Biochemist: The target is a DUF4440 domain-containing protein from Actinomycetes: MPGTDHGIVRDVLDEWKAGIDAHDPARVAAVFTDDAVFQGLHPYTVGRDGVFAYYDGQPQGLTVTYRVEEVRRPADGVLLGYGRADFTRADGTMIPLMLGVVVIHTGDGWRIQQYQVSAVPS

The starting nanobody is: QVQLVESGGGSVQPGGSLRLSCVVSGYTFDDYTVGWFRQVPGKGLEWVSGIIWLMGSKYYADSVKGRFTISQDNAKNTVYLQMNSLKPEDTAMYYCAASTSGRSDPDDYEYWGKGTQVTVSS

This is the structural model for those sequences.
């Protein structure tokens, strides 16, 4: 539902997840702004083309689950989201990551402008 | 004492195939990227392909897309580069390298093999 900050971040990440689970890198890239700063487990890129290339390179059958731990609203139209993203390969290998996003309100809806993952701290 | 040992180089005619292997030992980080680079004498290193070990994500330079395939065998700690439809311009010394940051820039790679020569000529 629009109207809660946590709900907005979850709605954006649900679309991101749907693209990953379907191995649809164009759908994933559309969740991002055209100037997004993106760092997965590869060196960072700027723009949707880099997001597309990153997810296009992922193996078939990869899925993700996530949990939003923290949300902040530093300004109107800007949300920070932080939490977990656990990727699972088709063979069952699980890759746990911490995920941070900046989500901004555009004329076409909420989009990710910054995305960064890191290893889960011990 | 991280070591990377390449093998599988040799001489082939244009249109031929070779499979390079890179055996990684002594690496203790939870995840890493293995990259393949190549060098013609008197030229700089050219990034060819990379694989993120844990996620299994695969990436290729435009010059080799569709002809080269990178893969991994976790049980053998080995990365392979299958090179098909080889051209004279693929002639080079091929190196595998390892890094925790996973970039296409050779300066980001901490550990390097000694290389294996690939020669494509009539």
């Amino acid at each position: 539902m629009p109207g809660t900050d946590h709900g907005i971040v979850r709605d954006v990440l649900d679309e991101w997840k749907a693209g990953i689970d379907a191995h649809d890198p164009a759908r994933v890239a559309a969740v991002f702004t055209d100037d997004a700063v993106f760092q997965g487990l590869h060196p960072y890129t700027v723009g949707r083309d880099g997001v597309f290339a990153y997810y296009d390179g992922q193996p078939q059958g990869l899925t993700v689950t996530y949990r939003v731990e923290e949300v902040r609203r530093p300004a109107d139209g800007v949300l920070l989201g932080y939490g977990r993203a656990d990727f699972t390969r088709a063979d069952g290998t699980m890759i746990p990551l911490m995920l941070g996003v900046v989500v901004i309100h555009t004329g076409d809806g909420w989009r990710i402008q910054q995305y960064q993952v890191s290893a889960v701290p011990s | 004492q991280v070591q990377l040992v390449e093998s599988g180089g040799g001489s082939v005619q244009p249109g031929g195939s070779l499979r390079l292997s890179c055996v990684v030992s002594g690496y203790t980080f939870d995840d890493y990227t293995v990259g393949w680079f190549r060098q013609v004498p008197g030229k700089g290193l050219e990034w060819v392909s990379g694989i993120i070990w844990l996620m299994g994500s695969k990436y290729y330079a435009d010059s080799v897309k569709g002809r080269f395939t990178i893969s991994q065998d976790n049980a053998k700690n080995t990365v392979y580069l299958q090179m098909n439809s080889l051209k004279p311009e693929d002639t080079a010394m091929y190196y595998c390298a390892a890094s925790t940051s996973g970039r296409s820039d050779p300066d980001d790679y901490e550990y390097w093999g000694k290389g294996t020569q690939v020669t494509v000529s009539s």

Structural biologist: All structures and binding effects here are computed predictions, not experimental measurements.

Biochemist: Numbering each chain sequentially, what do the binder swaps W53M, L54F and S57P do?

Structural biologist: Predicted affinity falls sharply against the start, our reference. Binder Trp53 and Ser57 only graze the target, while Leu54 rests on target Ile95 and hydrogen-bonds through its backbone to target Arg89. Proline might distort this loop, CDR2, but the mutant cannot be placed reliably.

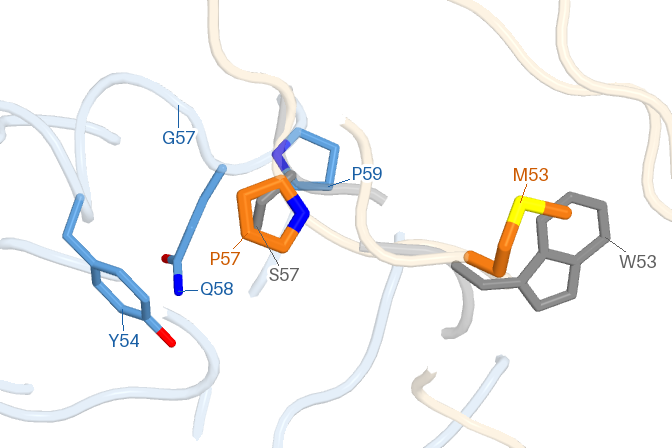
S57P and W53M overlaid on the reference pose, with old side chains gray, new ones orange, and target Gly57, Gln58 and Pro59 blue. The close-ups each come from a single predicted structure, whose polar contacts are dashed; the text goes by what most predictions agree on, which may be fewer bonds.

Biochemist: What about S57Y, Y59Q and R103V?

Structural biologist: That mutant comes out far behind in the prediction, with no trustworthy pose. In the reference, binder Tyr59 lies against target His42, Tyr54 and Gly57 and hydrogen-bonds to that tyrosine's backbone, while binder Arg103 meets target Pro43. Losing Tyr59's ring may cost that packing.

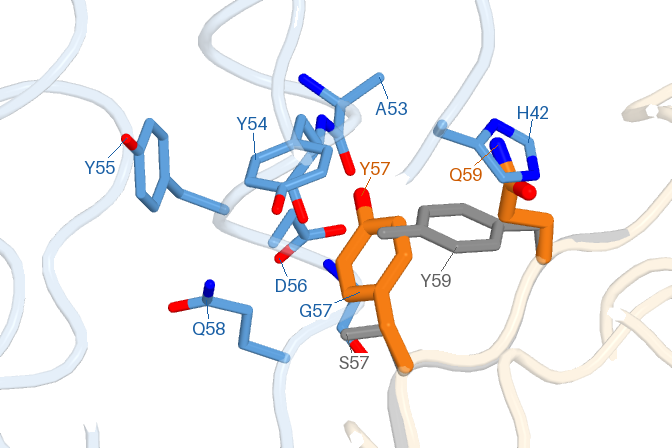
S57Y and Y59Q overlaid on the reference pose, near target His42, Tyr54 and Gly57.

Biochemist: And S57T, G102P and R103S?

Structural biologist: The calculation disfavors them. Binder Gly102, in CDR3, makes a backbone hydrogen bond to target His42. Proline restricts the backbone and lacks an amide hydrogen, so it could disturb that bond, though the new contacts are uncertain.

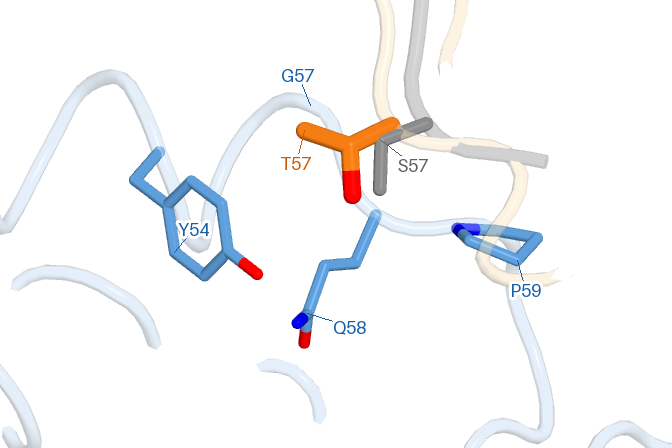
S57T beside target Gly57, Gln58 and Pro59.

Biochemist: How do W53D, Y59I and R103L fare?

Structural biologist: They are expected to reduce affinity. No dependable pose emerges, but isoleucine cannot supply the side-chain hydrogen bond that binder Tyr59 makes to target Tyr54.

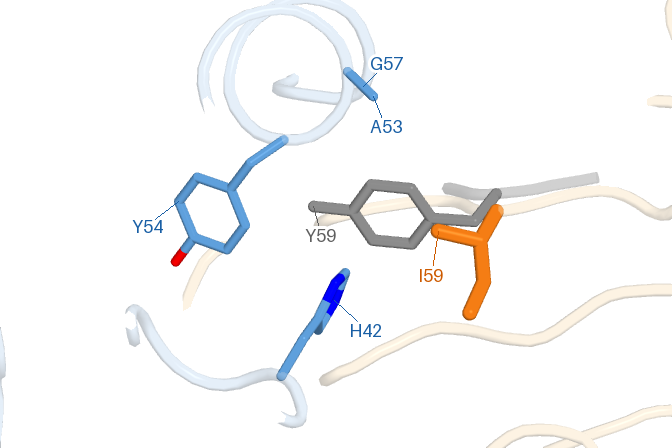
Y59I near target His42, Tyr54 and Gly57.

Biochemist: What happens with L54Y, Y59T and S101P?

Structural biologist: The mutant is much less likely to bind, by the model, and its placement is unresolved. Binder Ser101 only brushes target Pro43, whereas binder Leu54 and Tyr59 both provide packing, so replacing those two may matter more.

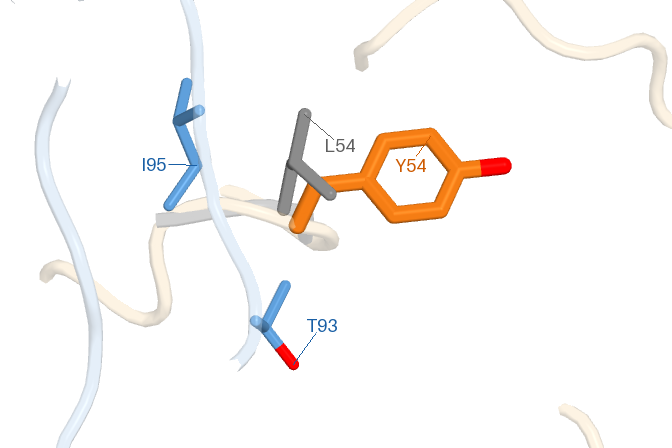
L54Y overlaid on the reference pose, near target Thr93 and Ile95.

Biochemist: And I52N, S57G and K58R?

Structural biologist: Predicted affinity falls. Binder Ile52 sits against target Leu41 and His42, and binder Lys58 pairs backbone to backbone with target Gly57. Polar asparagine may suit the Leu41 patch poorly, but without a reliable pose that remains a guess.

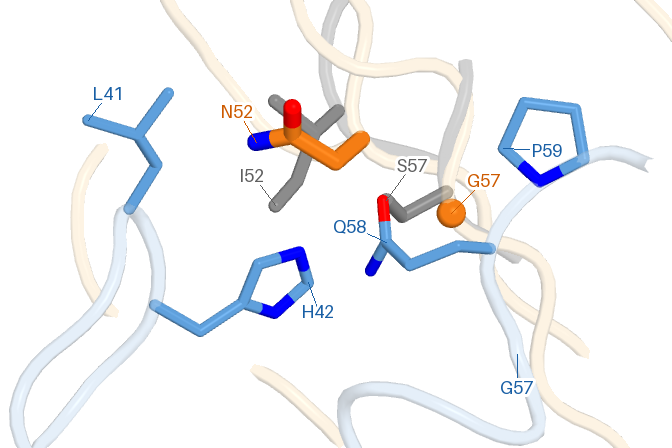
I52N and S57G with target Leu41, His42 and Gly57.

Biochemist: What if S57G and K58R come with M55W?

Structural biologist: That comes out ahead in the prediction and becomes the reference. Binder Met55 touches target Leu41, Leu62, Phe87 and Ile95. Tryptophan gives up Ile95, keeps the others and adds target Tyr54, Tyr55 and Gln58, so its broad ring plausibly fills this largely hydrophobic pocket better. Binder Arg58 keeps the backbone bond, which needs no particular side chain, and binder Gly57 makes only light contact. No swap is tested alone, however.

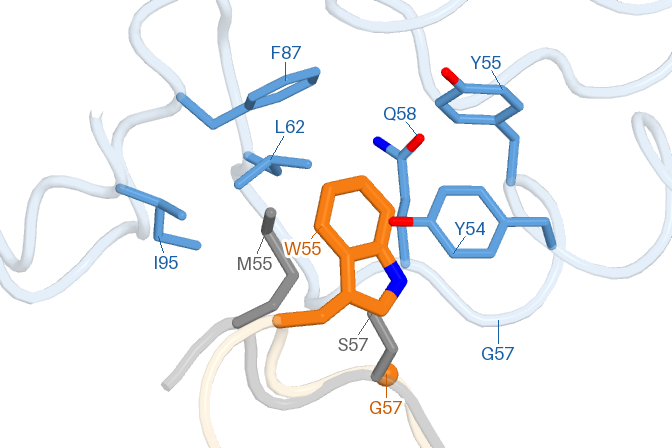
M55W and S57G among target Tyr54, Tyr55, Gln58, Leu62 and Phe87.

Biochemist: From there, what do I52T, Y59F and R103K do?

Structural biologist: They are strongly disfavored by the calculation, leaving no credible pose. Phenylalanine keeps the ring of binder Tyr59 but lacks the hydroxyl that bonds to target Tyr54. That may matter, though binder Ile52 and Arg103, both touching target His42, change too.

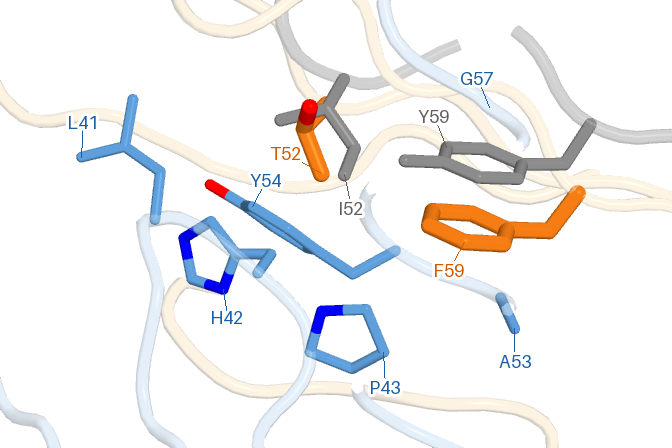
Y59F and I52T near target Leu41, His42 and Tyr54.

Biochemist: How about I52S, R103W and D108E?

Structural biologist: Predicted affinity is about unchanged, so the reference stays. Binder Ser52 keeps target His42 but loses Leu41. Binder Trp103 covers target Pro43 as well as His42, and binder Tyr59 regains His42. Binder position 108 has no stable contact either way. Gains and losses may cancel.

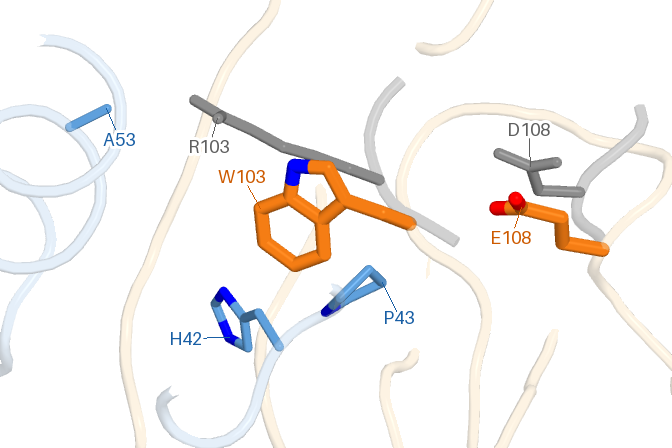
R103W and D108E with target His42, Pro43 and Ala53.

Biochemist: And R103W and D108E with F29S?

Structural biologist: Predicted affinity rises, making this the reference. Binder Trp103 again spans target His42 and Pro43, rings that suit an aromatic partner, and this time binder Ile52 remains. That combination may explain the gain, although binder positions 29 and 108, without lasting contacts before or after, could act indirectly.

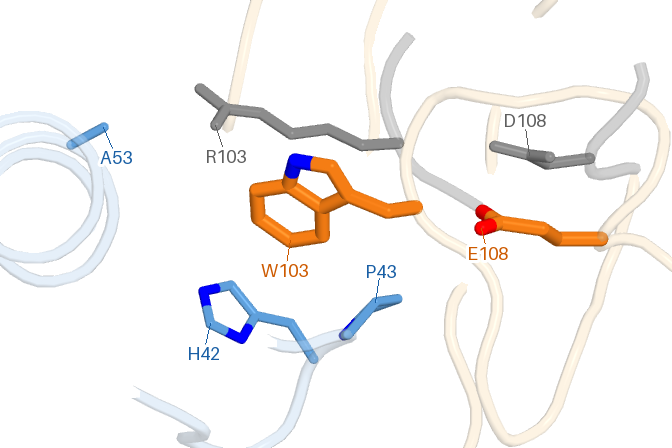
R103W and D108E shown with target His42 and Pro43.

Biochemist: What comes of L54H, Y59H and S101Q?

Structural biologist: The mutant lands far behind in the prediction, with its contacts undetermined. Histidine is more polar than binder Leu54, which lies on target Ile95, and shorter than binder Tyr59, so it may not reach the backbone of target Tyr54.

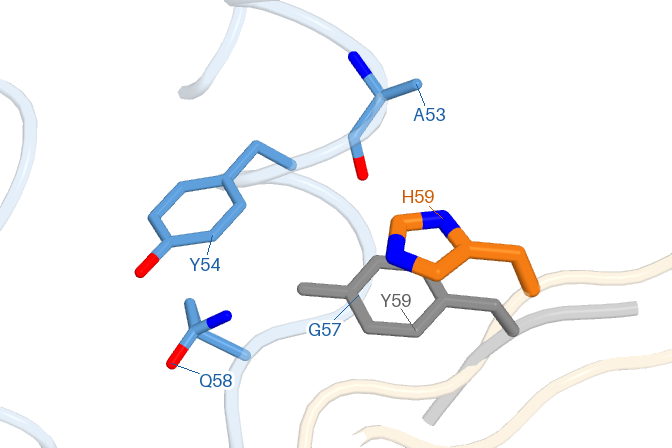
Y59H beside target Ala53, Tyr54 and Gly57.

Biochemist: And W55M, S101W and G102Y?

Structural biologist: They are expected to reduce affinity greatly. The binder loses its large ring from the pocket around target Leu62 and Phe87, and gains bulk where small residues skim target Pro43. Either could hurt, and no convincing pose distinguishes them.

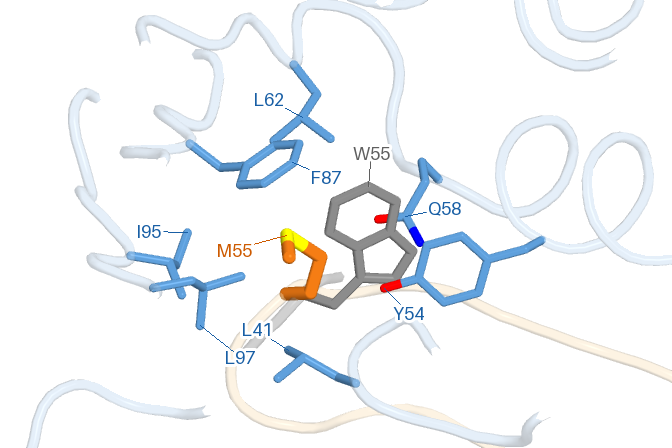
W55M among target Leu41, Tyr54, Leu62 and Phe87.

Biochemist: What about S101G, S104M and D105K?

Structural biologist: This mutant is more likely to bind, by the model, and becomes the reference. The contacts don't explain why. Binder Gly101 merely grazes target His42 in addition to Pro43, binder positions 104 and 105 still make no persistent contact, and binder Gln72 loses a hydrogen bond to target Arg89.

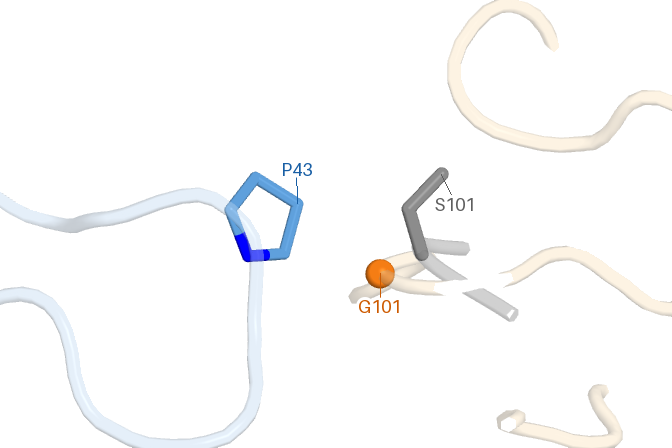
S101G beside target Pro43.

Biochemist: How do D31N, I52S and D107S compare?

Structural biologist: The calculation disfavors them. Binder Ile52 now rests against target Leu41 and Tyr54, whereas serine meets only His42. Binder positions 31 and 107 have no stable contacts in either design, so lost hydrophobic packing may contribute.

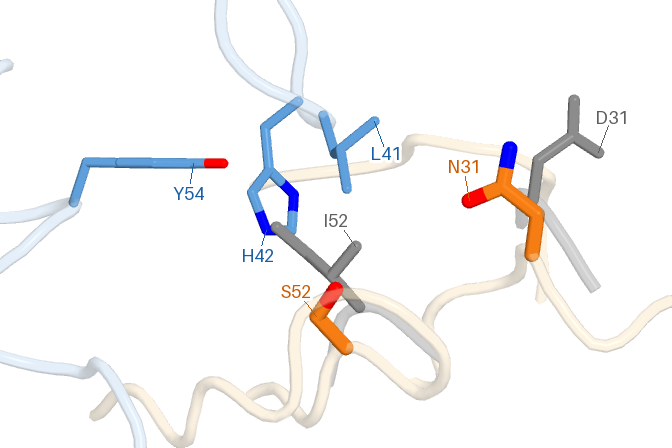
I52S and D31N with target Leu41, His42 and Tyr54.

Biochemist: And D31N and I52S with T100E?

Structural biologist: The prediction is roughly level, and the reference stays. Binder Ser52 only brushes target His42, binder Asn31 skims target Leu41, and binder Glu100 finds no steady partner. However, target His42 gains packing from binder Thr33 and backbone hydrogen bonds from binder Gly101 and Gly102, perhaps offsetting the missing isoleucine.

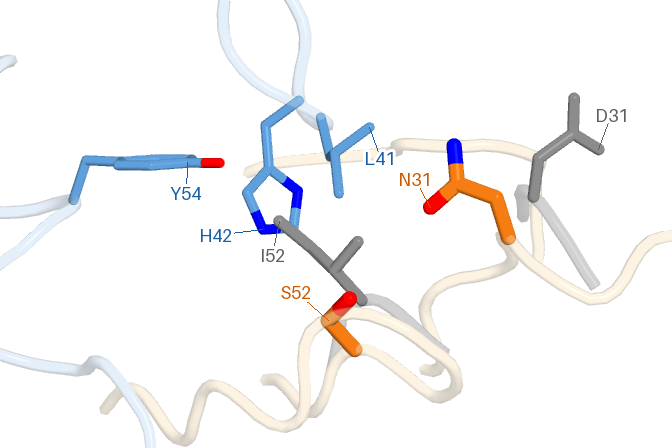
I52S and D31N shown alongside target Leu41, His42 and Tyr54.

Biochemist: Which design is best overall?

Structural biologist: The one carrying F29S, M55W, S57G, K58R, S101G, R103W, S104M, D105K and D108E. It comes out far ahead of the start in the prediction, with moderate confidence in its interface: QVQLVESGGGSVQPGGSLRLSCVVSGYTSDDYTVGWFRQVPGKGLEWVSGIIWLWGGRYYADSVKGRFTISQDNAKNTVYLQMNSLKPEDTAMYYCAASTGGWMKPDEYEYWGKGTQVTVSS

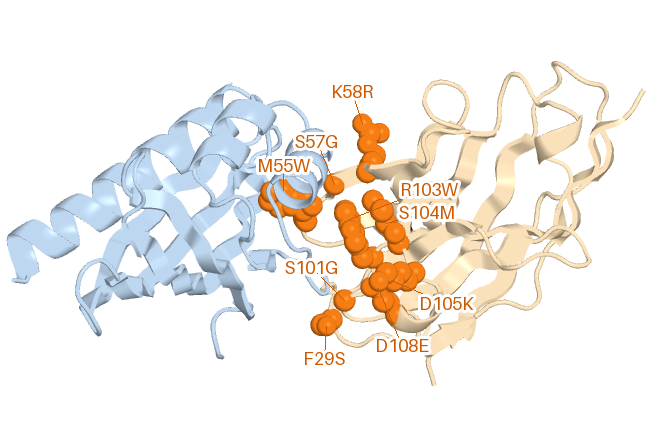
The final complex, with the target pale blue, the binder pale orange and side chains changed from the start as orange spheres.

Biochemist: So what does this target want from a binder?

Structural biologist: The predictions favor hydrophobic and aromatic packing, mostly from CDR2. Binder Trp55 occupies the pocket lined by target Leu41, Tyr54, Tyr55, Gln58, Leu62 and Phe87. Aliphatic binder Ile52 and Leu54 also cover target Leu41, though serine at 52 is sometimes tolerated. Binder Tyr59's hydroxyl and Arg58's backbone hydrogen-bond to the target backbone at Tyr54 and Gly57, respectively. In CDR3, they favor Trp103 against target His42 and Pro43, preceded by small, flexible residues.

They argue against replacing binder Tyr59, putting aromatic rings at binder position 54, or placing proline or bulky residues at 101 and 102. Since the swaps always come in groups, each single-position preference remains an inference.